Researcher: Which surface of the target does this binder cover? The target is the GTP cyclohydrolase 1 feedback regulatory protein from Metazoa, and the binder is a 94-residue minibinder. The two starting sequences are these.

Target sequence: MPYILISTQIRLETGPTMVGDEYSDPSIMNYLGARKITVLGNNFSEYHVDEPPRLVLDKLDKIGYRVVSMTGVGQTLVWCLHKESSNTL

Starting binder: SNSARRERELARSMKEKGEEYARAWAERGDEDAKSNLRLVIHLLSLAARRFSRKRLLIDVAETIIRELRKREGDPEARRLLEEVRRIRERLRSQ

Here is the predicted structure of the unmutated complex.
């Protein structure tokens, strides 16, 4: 997937940061140090990192992702990032 | 390419959310808004390194500065103002 969504959780600056779902690229989730979390009794899974969103944004920027949109829903910020086909690094 | 459209849309979003969060904190002391504002300012610093249309980001910075000045007696607001002003000056020098 050429797009990644990340979002703030309860503690906006400190994390954790939601970085993926069950369809996310496992190599990117590993690079971010994400943990897969499944809500008891649900088939839904999320990837979270125990880092602030600003550090997640920095990590993604280093490997060529660029923020293409930011939106707020209530107290949650959501960033959509895209990696162009590689002419980076 | 759609690069210019993406820059305009992102800058608009940063301006709208930056204004909303700066105002909420400056006027009401909303601590969650302050936290979100710091994330918008961080994105502004990242965008400042990459955008072609730097004027769009200068407009974002100026909007945030205008709202933060309402609280400039607060040392934390002064620190954020210094940070955003530094980003604006870097953009102007490019």
């Amino acid at each position: 997937m050429p797009y990644i969504l990340i979002s703030t959780q309860i503690r906006l600056e400190t994390g954790p940061t939601m970085v993926g779902d069950e369809y996310s690229d496992p190599s990117i989730m590993n690079y971010l140090g994400a943990r897969k979390i499944t809500v008891l009794g649900n088939n839904f899974s999320e990837y979270h990192v125990d880092e602030p969103p600003r550090l997640v944004l920095d990590k993604l920027d280093k490997i060529g992702y660029r923020v293409v949109s930011m939106t707020g829903v209530g107290q949650t910020l959501v960033w959509c990032l895209h990696k162009e086909s590689s002419n980076t690094l | 390419s759609n690069s210019a459209r993406r820059e305009r849309e992102l800058a608009r979003s940063m301006k709208e959310k930056g204004e909303e969060y700066a105002r909420a904190w400056a006027e009401r002391g909303d601590e969650d808004a302050k936290s979100n504002l710091r994330l918008v300012i961080h994105l502004l610093s990242l965008a400042a390194r990459r955008f072609s249309r730097k004027r769009l980001l200068i407009d974002v910075a100026e909007t945030i500065i205008r709202e933060l000045r309402k609280r400039e007696g607060d040392p934390e607001a002064r620190r954020l103002l210094e940070e955003v002003r530094r980003i604006r000056e870097r953009l102007r020098s490019q």

Modeller: It covers a mixed surface of strands, one helix and nearby loops. The middle is greasy: the target's Val67, Met70, Leu77 and Trp79 on strands, with Pro53 and Leu57 on the helix. Around it sit polar and charged groups, including the target's Glu13, Arg54, Asp58, Asp61, Arg66 and Gln75. Two binder helices lie across this surface. Helix 1 places the binder's Leu10 on Val67 and Ser69, and its Lys17 on Met70 and Gly72. Helix 2 places the binder's Leu39 on Pro53, Leu77 and Trp79, and its Leu43 on Val67 and Met70. Every structure and every outcome discussed here is a computer estimate, and no binding has been measured.

Researcher: Step 1 makes two changes to the starting design, which is the first parent sequence: Leu10 to Phe on helix 1 and Leu43 to Phe on helix 2. What happens?

Modeller: Predicted affinity falls a long way, so the parent sequence stays. Both leucines rest on the target's Val67, Leu10 also touching Ser69 and Leu43 touching Met70. With two phenylalanines the model finds no placement it trusts, so there are no new contacts to compare. Phenylalanine is bulkier than leucine, and crowding is a plausible reason, but the pair can't be separated.

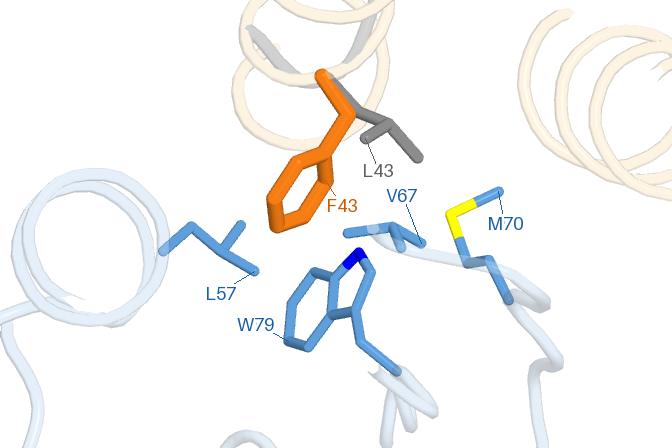
Leu43 to Phe laid onto the earlier design's pose, with the old side chain gray, the new one orange and the target's Leu57, Val67, Met70 and Trp79 blue. Here and below, any dashes link polar atoms that lie close in one sampled model; the text follows the consensus of the predictions, so the two can differ.

Researcher: Step 2 pairs Val40 to Phe, in helix 2, with Phe51 to Tyr, in the loop after it. How does that rank?

Modeller: Far worse than the parent sequence, which is kept. The binder's Val40 sits on the target's Met70, while Phe51 has no lasting contact with the target. The variant again has no trustworthy modelled placement. Extra bulk at position 40 may be the trouble, though this step alone can't say which change matters.

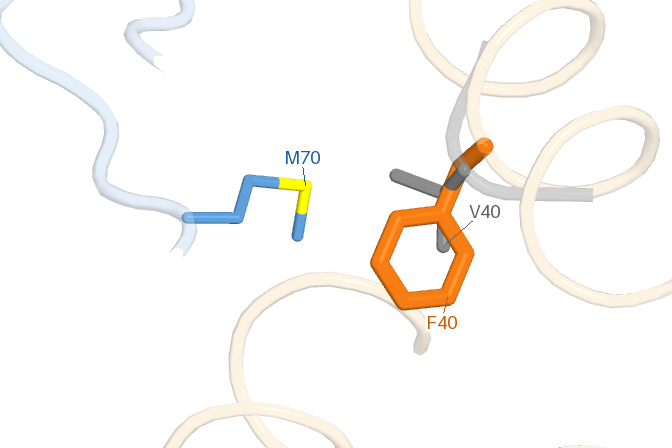
Val40 to Phe laid onto the earlier design's pose, beside the target's Met70.

Researcher: Step 3 changes Leu10 to Met and Arg38 to Glu together. Arg38 is on helix 2, opposite the target's Glu13. What is the result?

Modeller: The variant is inferior by the score, by a wide margin, and is not carried forward. In the parent sequence, Arg38 forms a salt bridge with the target's Glu13. Glutamate would put a negative charge near another negative charge, which probably hurts. No reliable pose emerges, and the part played by Met10 remains unknown.

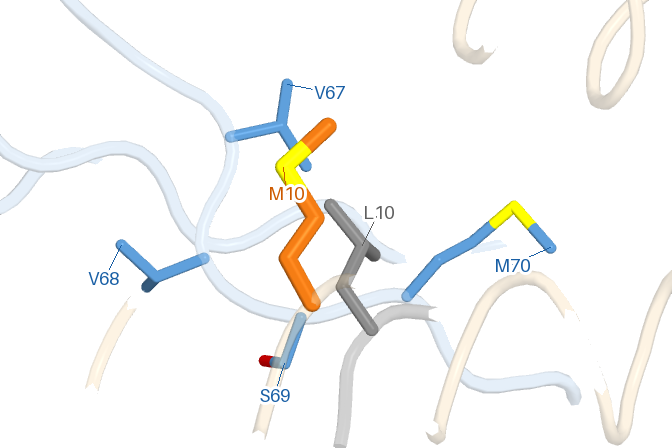
Leu10 to Met, with the target's Val67, Val68, Ser69 and Met70.

Researcher: Step 4 takes Val40 to Phe alone. Does that settle anything about position 40?

Modeller: Yes: predicted binding is again far weaker, so this single change is enough to cause a large drop. The parent sequence stands. Its small Val40 fits against the target's Met70, whereas the Phe40 variant has no dependable modelled pose. The likely reason is that there is too little room for the larger ring.

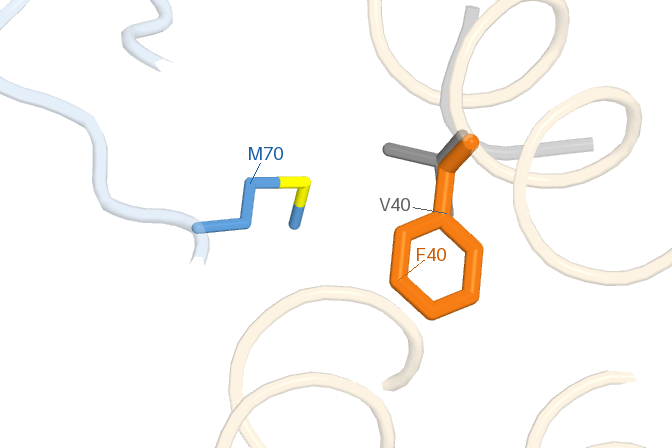
Val40 to Phe, beside the target's Met70.

Researcher: Step 5 changes Arg38 to Gln alone. What does losing that positive charge do?

Modeller: Almost nothing: predicted affinity holds about level, and the parent sequence is retained. The binder's Gln38 loses both the packing and the salt bridge that Arg38 has with the target's Glu13, and makes no steady contact instead. The salt bridge therefore seems to add little, perhaps because it lies at the edge of the interface.

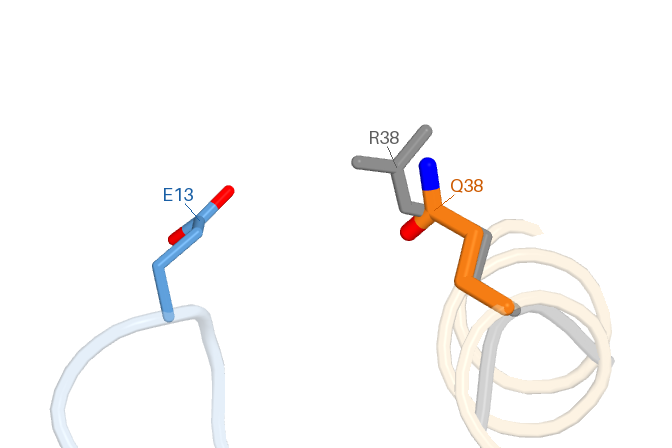
Arg38 to Gln, near the target's Glu13.

Researcher: Step 6 changes Asp32 to Asn, near the start of helix 2. Asp32 packs on the target's Gln75 and hydrogen-bonds to it. What does the neutral side chain do?

Modeller: It ranks better, and Asn32 joins the parent sequence. The contacts don't explain why: Asn32 still packs on the target's Gln75 but loses the modelled hydrogen bond. One possible reason is that a neutral side chain avoids burying a charge that has no opposite charge to meet.

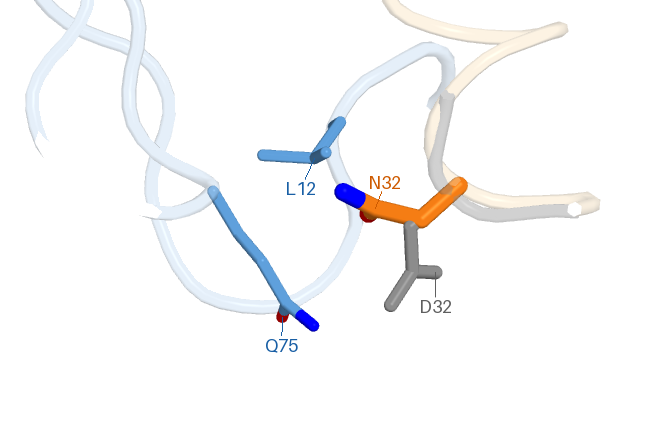
Asp32 to Asn, near the target's Leu12 and Gln75.

Researcher: Step 7 returns to helix 1 with Leu10 to Ile, a side chain of the same size but a different shape. How does it fare?

Modeller: Predicted binding is weaker, so Leu10 stays. Contact counting would mislead here. Ile10 reaches the target's Val68 and Met70 as well as Val67 and Ser69, and the binder's Arg6 and Leu46 gain packing on the target's His82 and Leu57. The different branching of isoleucine may fit this spot less well, despite the added touches.

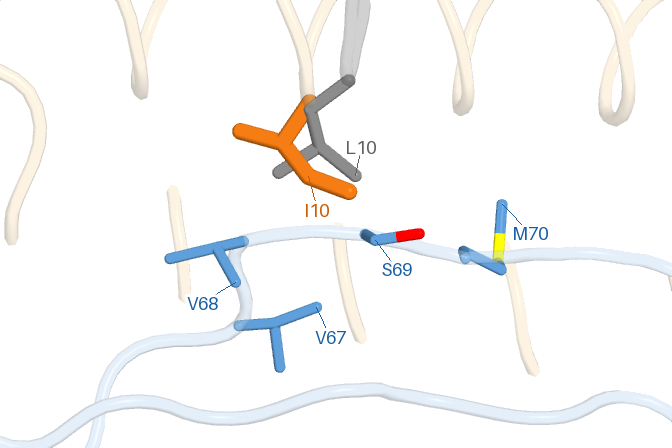
Leu10 to Ile, with the target's Val67, Val68, Ser69 and Met70.

Researcher: Step 8 combines Trp25 to Phe on helix 1 with Arg50 to His on helix 2. Arg50 pairs with the target's Asp61 but also lies close to its Arg66. What is the outcome?

Modeller: The pair is superior by the score, and both changes enter the parent sequence. Position 25 has no steady contact with the target before or after. At position 50, the salt bridge to Asp61 gives way to hydrogen bonds with both Asp61 and Arg66, and the binder's Leu46 now packs on Leu57 and Asp61. Relief from the clash of like charges with Arg66 may help, but the gain belongs to the pair.

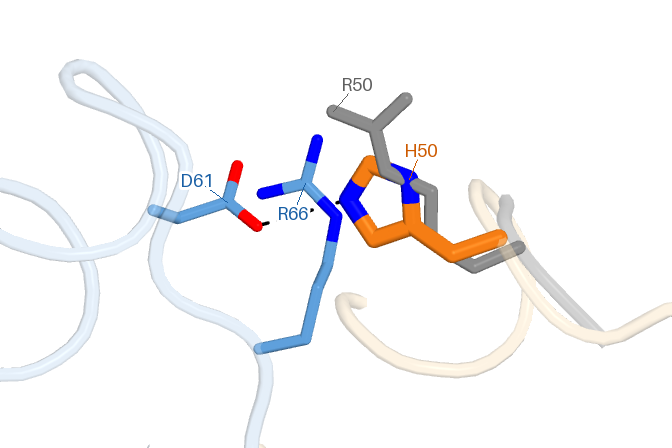
Arg50 to His, between the target's Asp61 and Arg66.

Researcher: Step 9 changes Leu39 to Phe and Leu46 to Ala, both on helix 2. Leu39 sits on the target's Pro53, Leu77 and Trp79. What follows?

Modeller: A large drop in predicted affinity follows, and both leucines remain. The model has no confident placement for this variant. Phe39 adds bulk in the greasy middle, while Ala46 is too small to fill the space Leu46 occupies by the target's Leu57 and Asp61. Either could be at fault, and nothing here separates them.

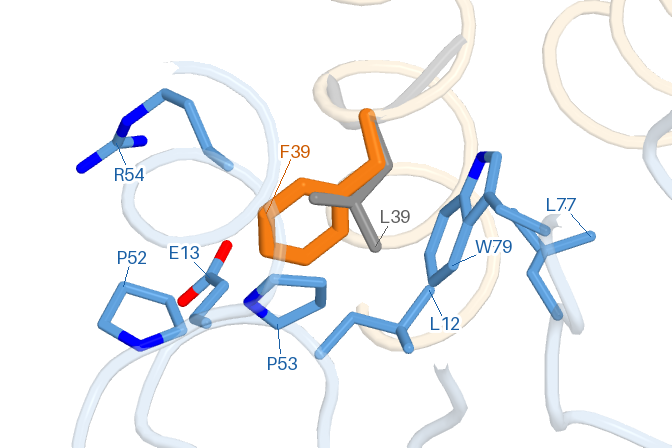
Leu39 to Phe, with the target's Leu12, Glu13, Pro52, Pro53, Arg54, Leu77 and Trp79.

Researcher: Step 10 tests position 39 alone, with Leu39 to Ile. Is that gentler swap tolerated?

Modeller: No, it ranks far worse, and Leu39 is kept. Ile39 still packs on the target's Trp79 but loses Pro53 and Leu77. Since the two side chains are equal in size and greasiness, shape is the likely difference.

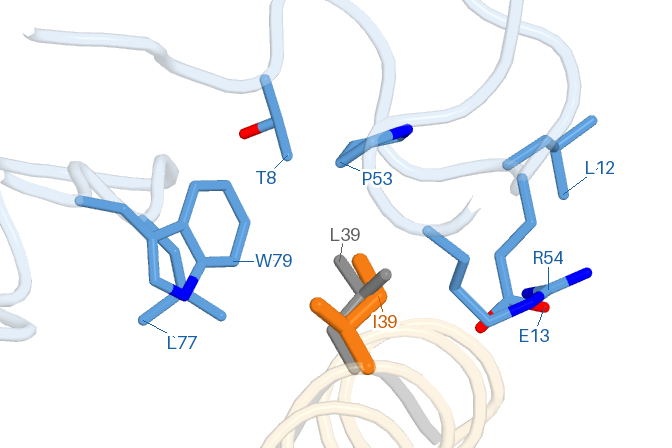
Leu39 to Ile, with the target's Thr8, Leu12, Glu13, Pro53, Arg54, Leu77 and Trp79.

Researcher: Step 11 pairs Ala24 to Gly on helix 1 with His42 to Phe on helix 2. His42 packs on the target's Arg54, and hydrogen-bonds to that residue's backbone and to Asp58. What changes?

Modeller: The variant is expected to reduce affinity sharply, and the parent sequence is unchanged. Phe42 still packs on Arg54 and adds Leu57, but it can't replace the hydrogen bonds, which is a likely part of the cost. A new salt bridge from the binder's Arg49 to the target's Asp58 doesn't rescue it. Position 24 touches nothing on the target, yet glycine can loosen a helix, so the blame stays shared.

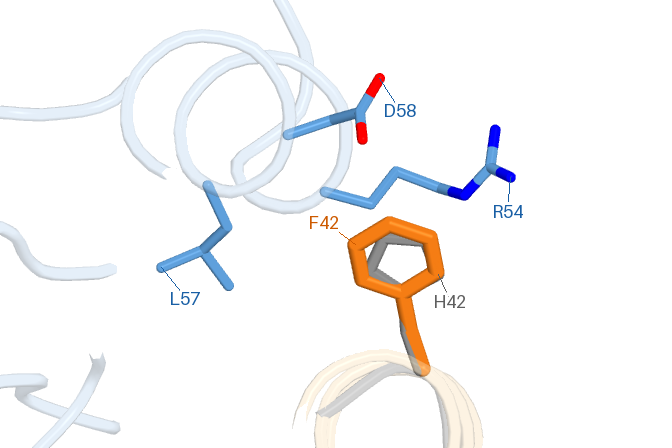
His42 to Phe, with the target's Arg54, Leu57 and Asp58.

Researcher: Step 12 joins Lys17 to Glu, on helix 1, with Leu39 to Ile again. Lys17 packs on the target's Met70. What does the pair do?

Modeller: Predicted binding is far weaker, and neither change is kept. Ile39 on its own already brings a large loss, so it probably accounts for much of this one. There is no trusted pose to show what Glu17 does, and its own effect can't be read from this step.

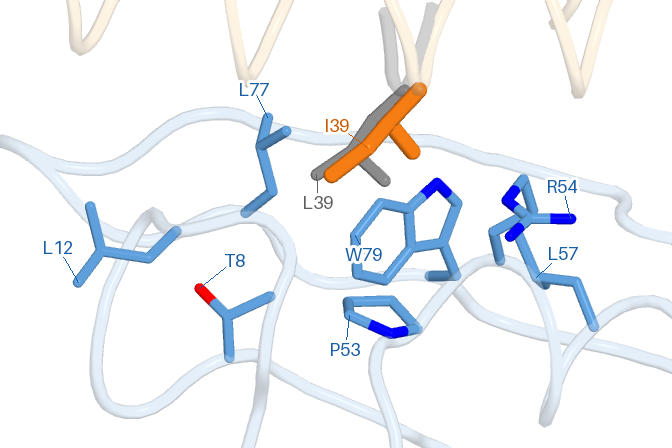
Leu39 to Ile, with the target's Thr8, Leu12, Pro53, Arg54, Leu57, Leu77 and Trp79.

Researcher: Step 13 changes Tyr21 to Trp on helix 1 and Arg38 to Leu on helix 2. Tyr21 packs on the target's Leu77. Does a larger ring there matter?

Modeller: The pair ranks far worse, and the parent sequence holds. Trp21 keeps its contact with Leu77, while Leu38 has only a marginal touch on the target's Glu13. Nearby, the binder's Asn36 loses Leu77 and its Leu39 gains Leu12. Gln38 costs almost nothing in step 5, so the missing salt bridge alone is a poor explanation. The larger Trp21 may disturb its neighbors, but the pair leaves that open.

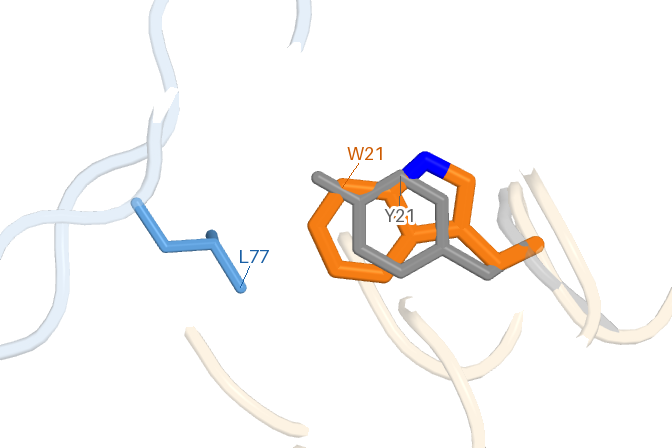
Tyr21 to Trp, beside the target's Leu77.

Researcher: Step 14 changes Leu10 to Val and Ser35 to Val. Ser35 is on helix 2, against the target's Glu13. How does it rank?

Modeller: By the score it is much inferior, and both original residues stay. Without a reliable modelled pose, the new contacts are unknown. Valine is shorter than leucine at position 10, and at position 35 it puts a greasy group beside a charged one. Both are plausible costs, and the step doesn't divide them.

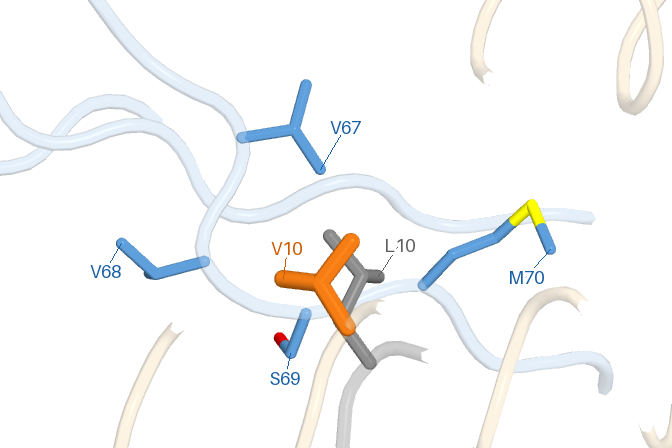
Leu10 to Val, with the target's Val67, Val68, Ser69 and Met70.

Researcher: Step 15 changes Lys17 to Tyr alone. What does an aromatic side chain do there?

Modeller: It is expected to enhance affinity, and Tyr17 becomes part of the parent sequence. Lys17 packs only on the target's Met70. Tyr17 packs on Met70, Thr71 and Gly72, and its side chain hydrogen-bonds to the backbone of Gly72. A ring that is broad and greasy, with one polar group, probably suits this strand better than a charged chain.

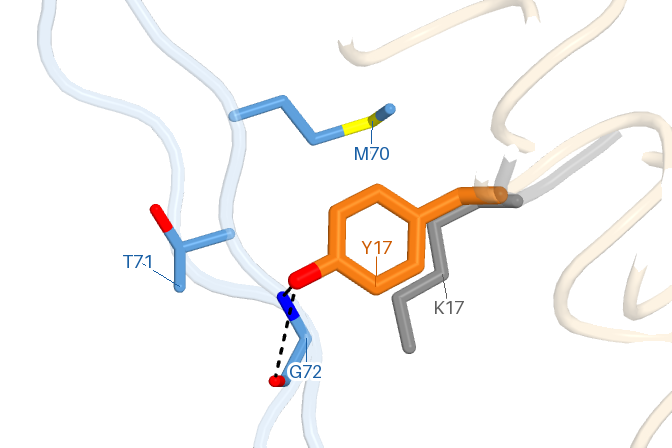
Lys17 to Tyr, with the target's Met70, Thr71 and Gly72.

Researcher: Step 16 changes Leu39 to Asn. In the current parent sequence, Leu39 packs on the target's Pro53, Arg54, Leu77 and Trp79. What does a polar side chain do in that place?

Modeller: Predicted affinity is about unchanged, so Leu39 is retained. Asn39 keeps Trp79, gives up the packing on Pro53 and Leu77, and gains a hydrogen bond to Arg54. That bond may offset the lost greasy contact. Even so, the contacts don't fully explain why asparagine is tolerated when isoleucine is not, and the two are tried on different parent sequences.

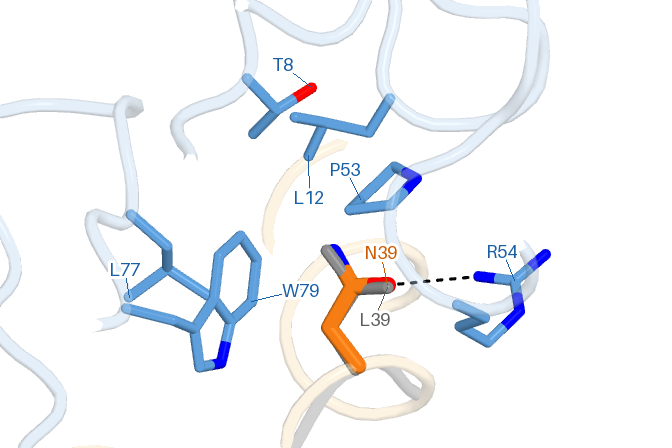
Leu39 to Asn, with the target's Thr8, Leu12, Pro53, Arg54, Leu77 and Trp79.

Researcher: Step 17 makes two changes on helix 2, Asn32 to His and Asn36 to Gln. Asn32 packs on the target's Gln75 and Asn36 on its Leu77. What is the effect?

Modeller: Together they rank better, and both are carried forward. His32 packs on the target's Leu12 and Gln75, and its side chain hydrogen-bonds to the backbone of Gln75. Gln36 exchanges Leu77 for Leu12. Some contacts disappear, with the binder's Arg38 leaving Glu13 and His50 no longer packing on Asp61. The wider reach of His32 is a reasonable explanation, but the gain is shared.

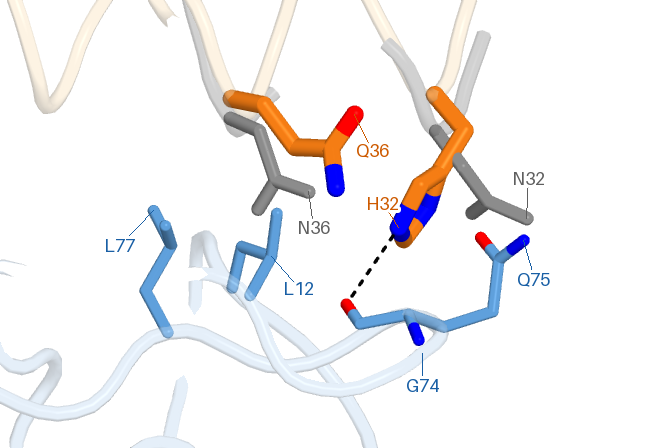
Asn36 to Gln and Asn32 to His, with the target's Leu12, Gly74, Gln75 and Leu77.

Researcher: Step 18 changes Gln36 to Phe and takes His50 back to Arg. What does that combination give?

Modeller: Predicted binding is far weaker, so Gln36 and His50 stay. Phe36 touches more of the target, namely Leu12, Gln75, Thr76 and Leu77, but His32 loses its contacts with Gln75. Arg50 regains the salt bridge to Asp61 and again sits close to the like charge of Arg66. The bulky Phe36 may push His32 aside, though the two changes aren't tested apart.

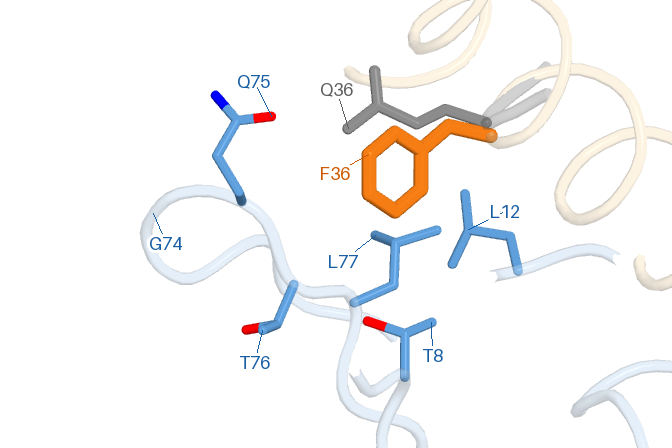
Gln36 to Phe, with the target's Thr8, Leu12, Gly74, Gln75, Thr76 and Leu77.

Researcher: Which design is the overall best, and how does it compare with the start?

Modeller: It is the parent sequence left by step 17, ranked far better than the starting design. It carries Tyr17, Phe25, His32, Gln36 and His50, and its modelled interface is confident.

Final binder: SNSARRERELARSMKEYGEEYARAFAERGDEHAKSQLRLVIHLLSLAARHFSRKRLLIDVAETIIRELRKREGDPEARRLLEEVRRIRERLRSQ

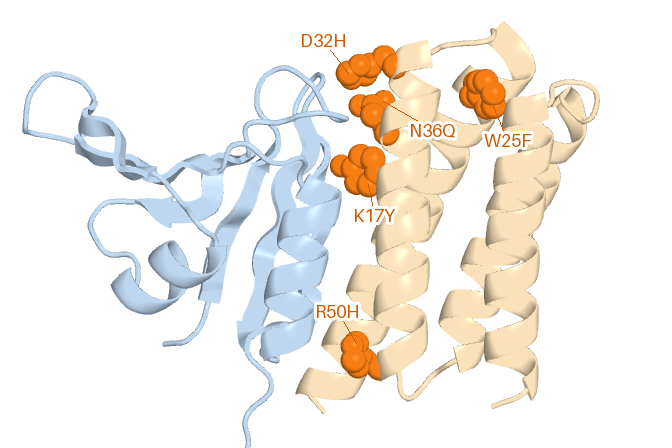
The whole final complex, with the target pale blue, the binder pale orange and the side chains that differ from the start shown as orange spheres.

Researcher: What does this target want from a binder, then?

Modeller: The predictions favor a closely fitted greasy core with polar groups around it. At position 10, leucine facing the target's Val67 and Ser69 is the best choice tried; isoleucine alone is worse, and Phe, Met and Val appear only in losing pairs. Position 40 wants a small side chain against Met70, since phenylalanine alone fails there. Position 39 favors leucine over isoleucine, with asparagine an unexpected equal. Leu43 and Leu46 are best left alone, although their replacements are only tested in pairs.

Researcher: And around that core?

Modeller: Position 17 favors tyrosine, which packs along the target's Met70, Thr71 and Gly72. Histidine looks suitable at position 32, by Leu12 and Gln75, and at position 50, between Asp61 and Arg66, though each arrives with a partner change. His42 is worth keeping for its hydrogen bond to Asp58, with the same doubt. Position 38 can lose its positive charge at little predicted cost, but a negative charge facing Glu13 is a poor bet.

Researcher: What should a designer avoid?

Modeller: Avoid adding bulk to a position that is already well packed, and avoid treating a longer list of contacts as proof of a better design. Ile10 and the Phe36 pair both gain contacts and still rank lower. The predictions favor side chains that fit their place without disturbing their neighbors, and only a laboratory measurement can show whether the final design binds.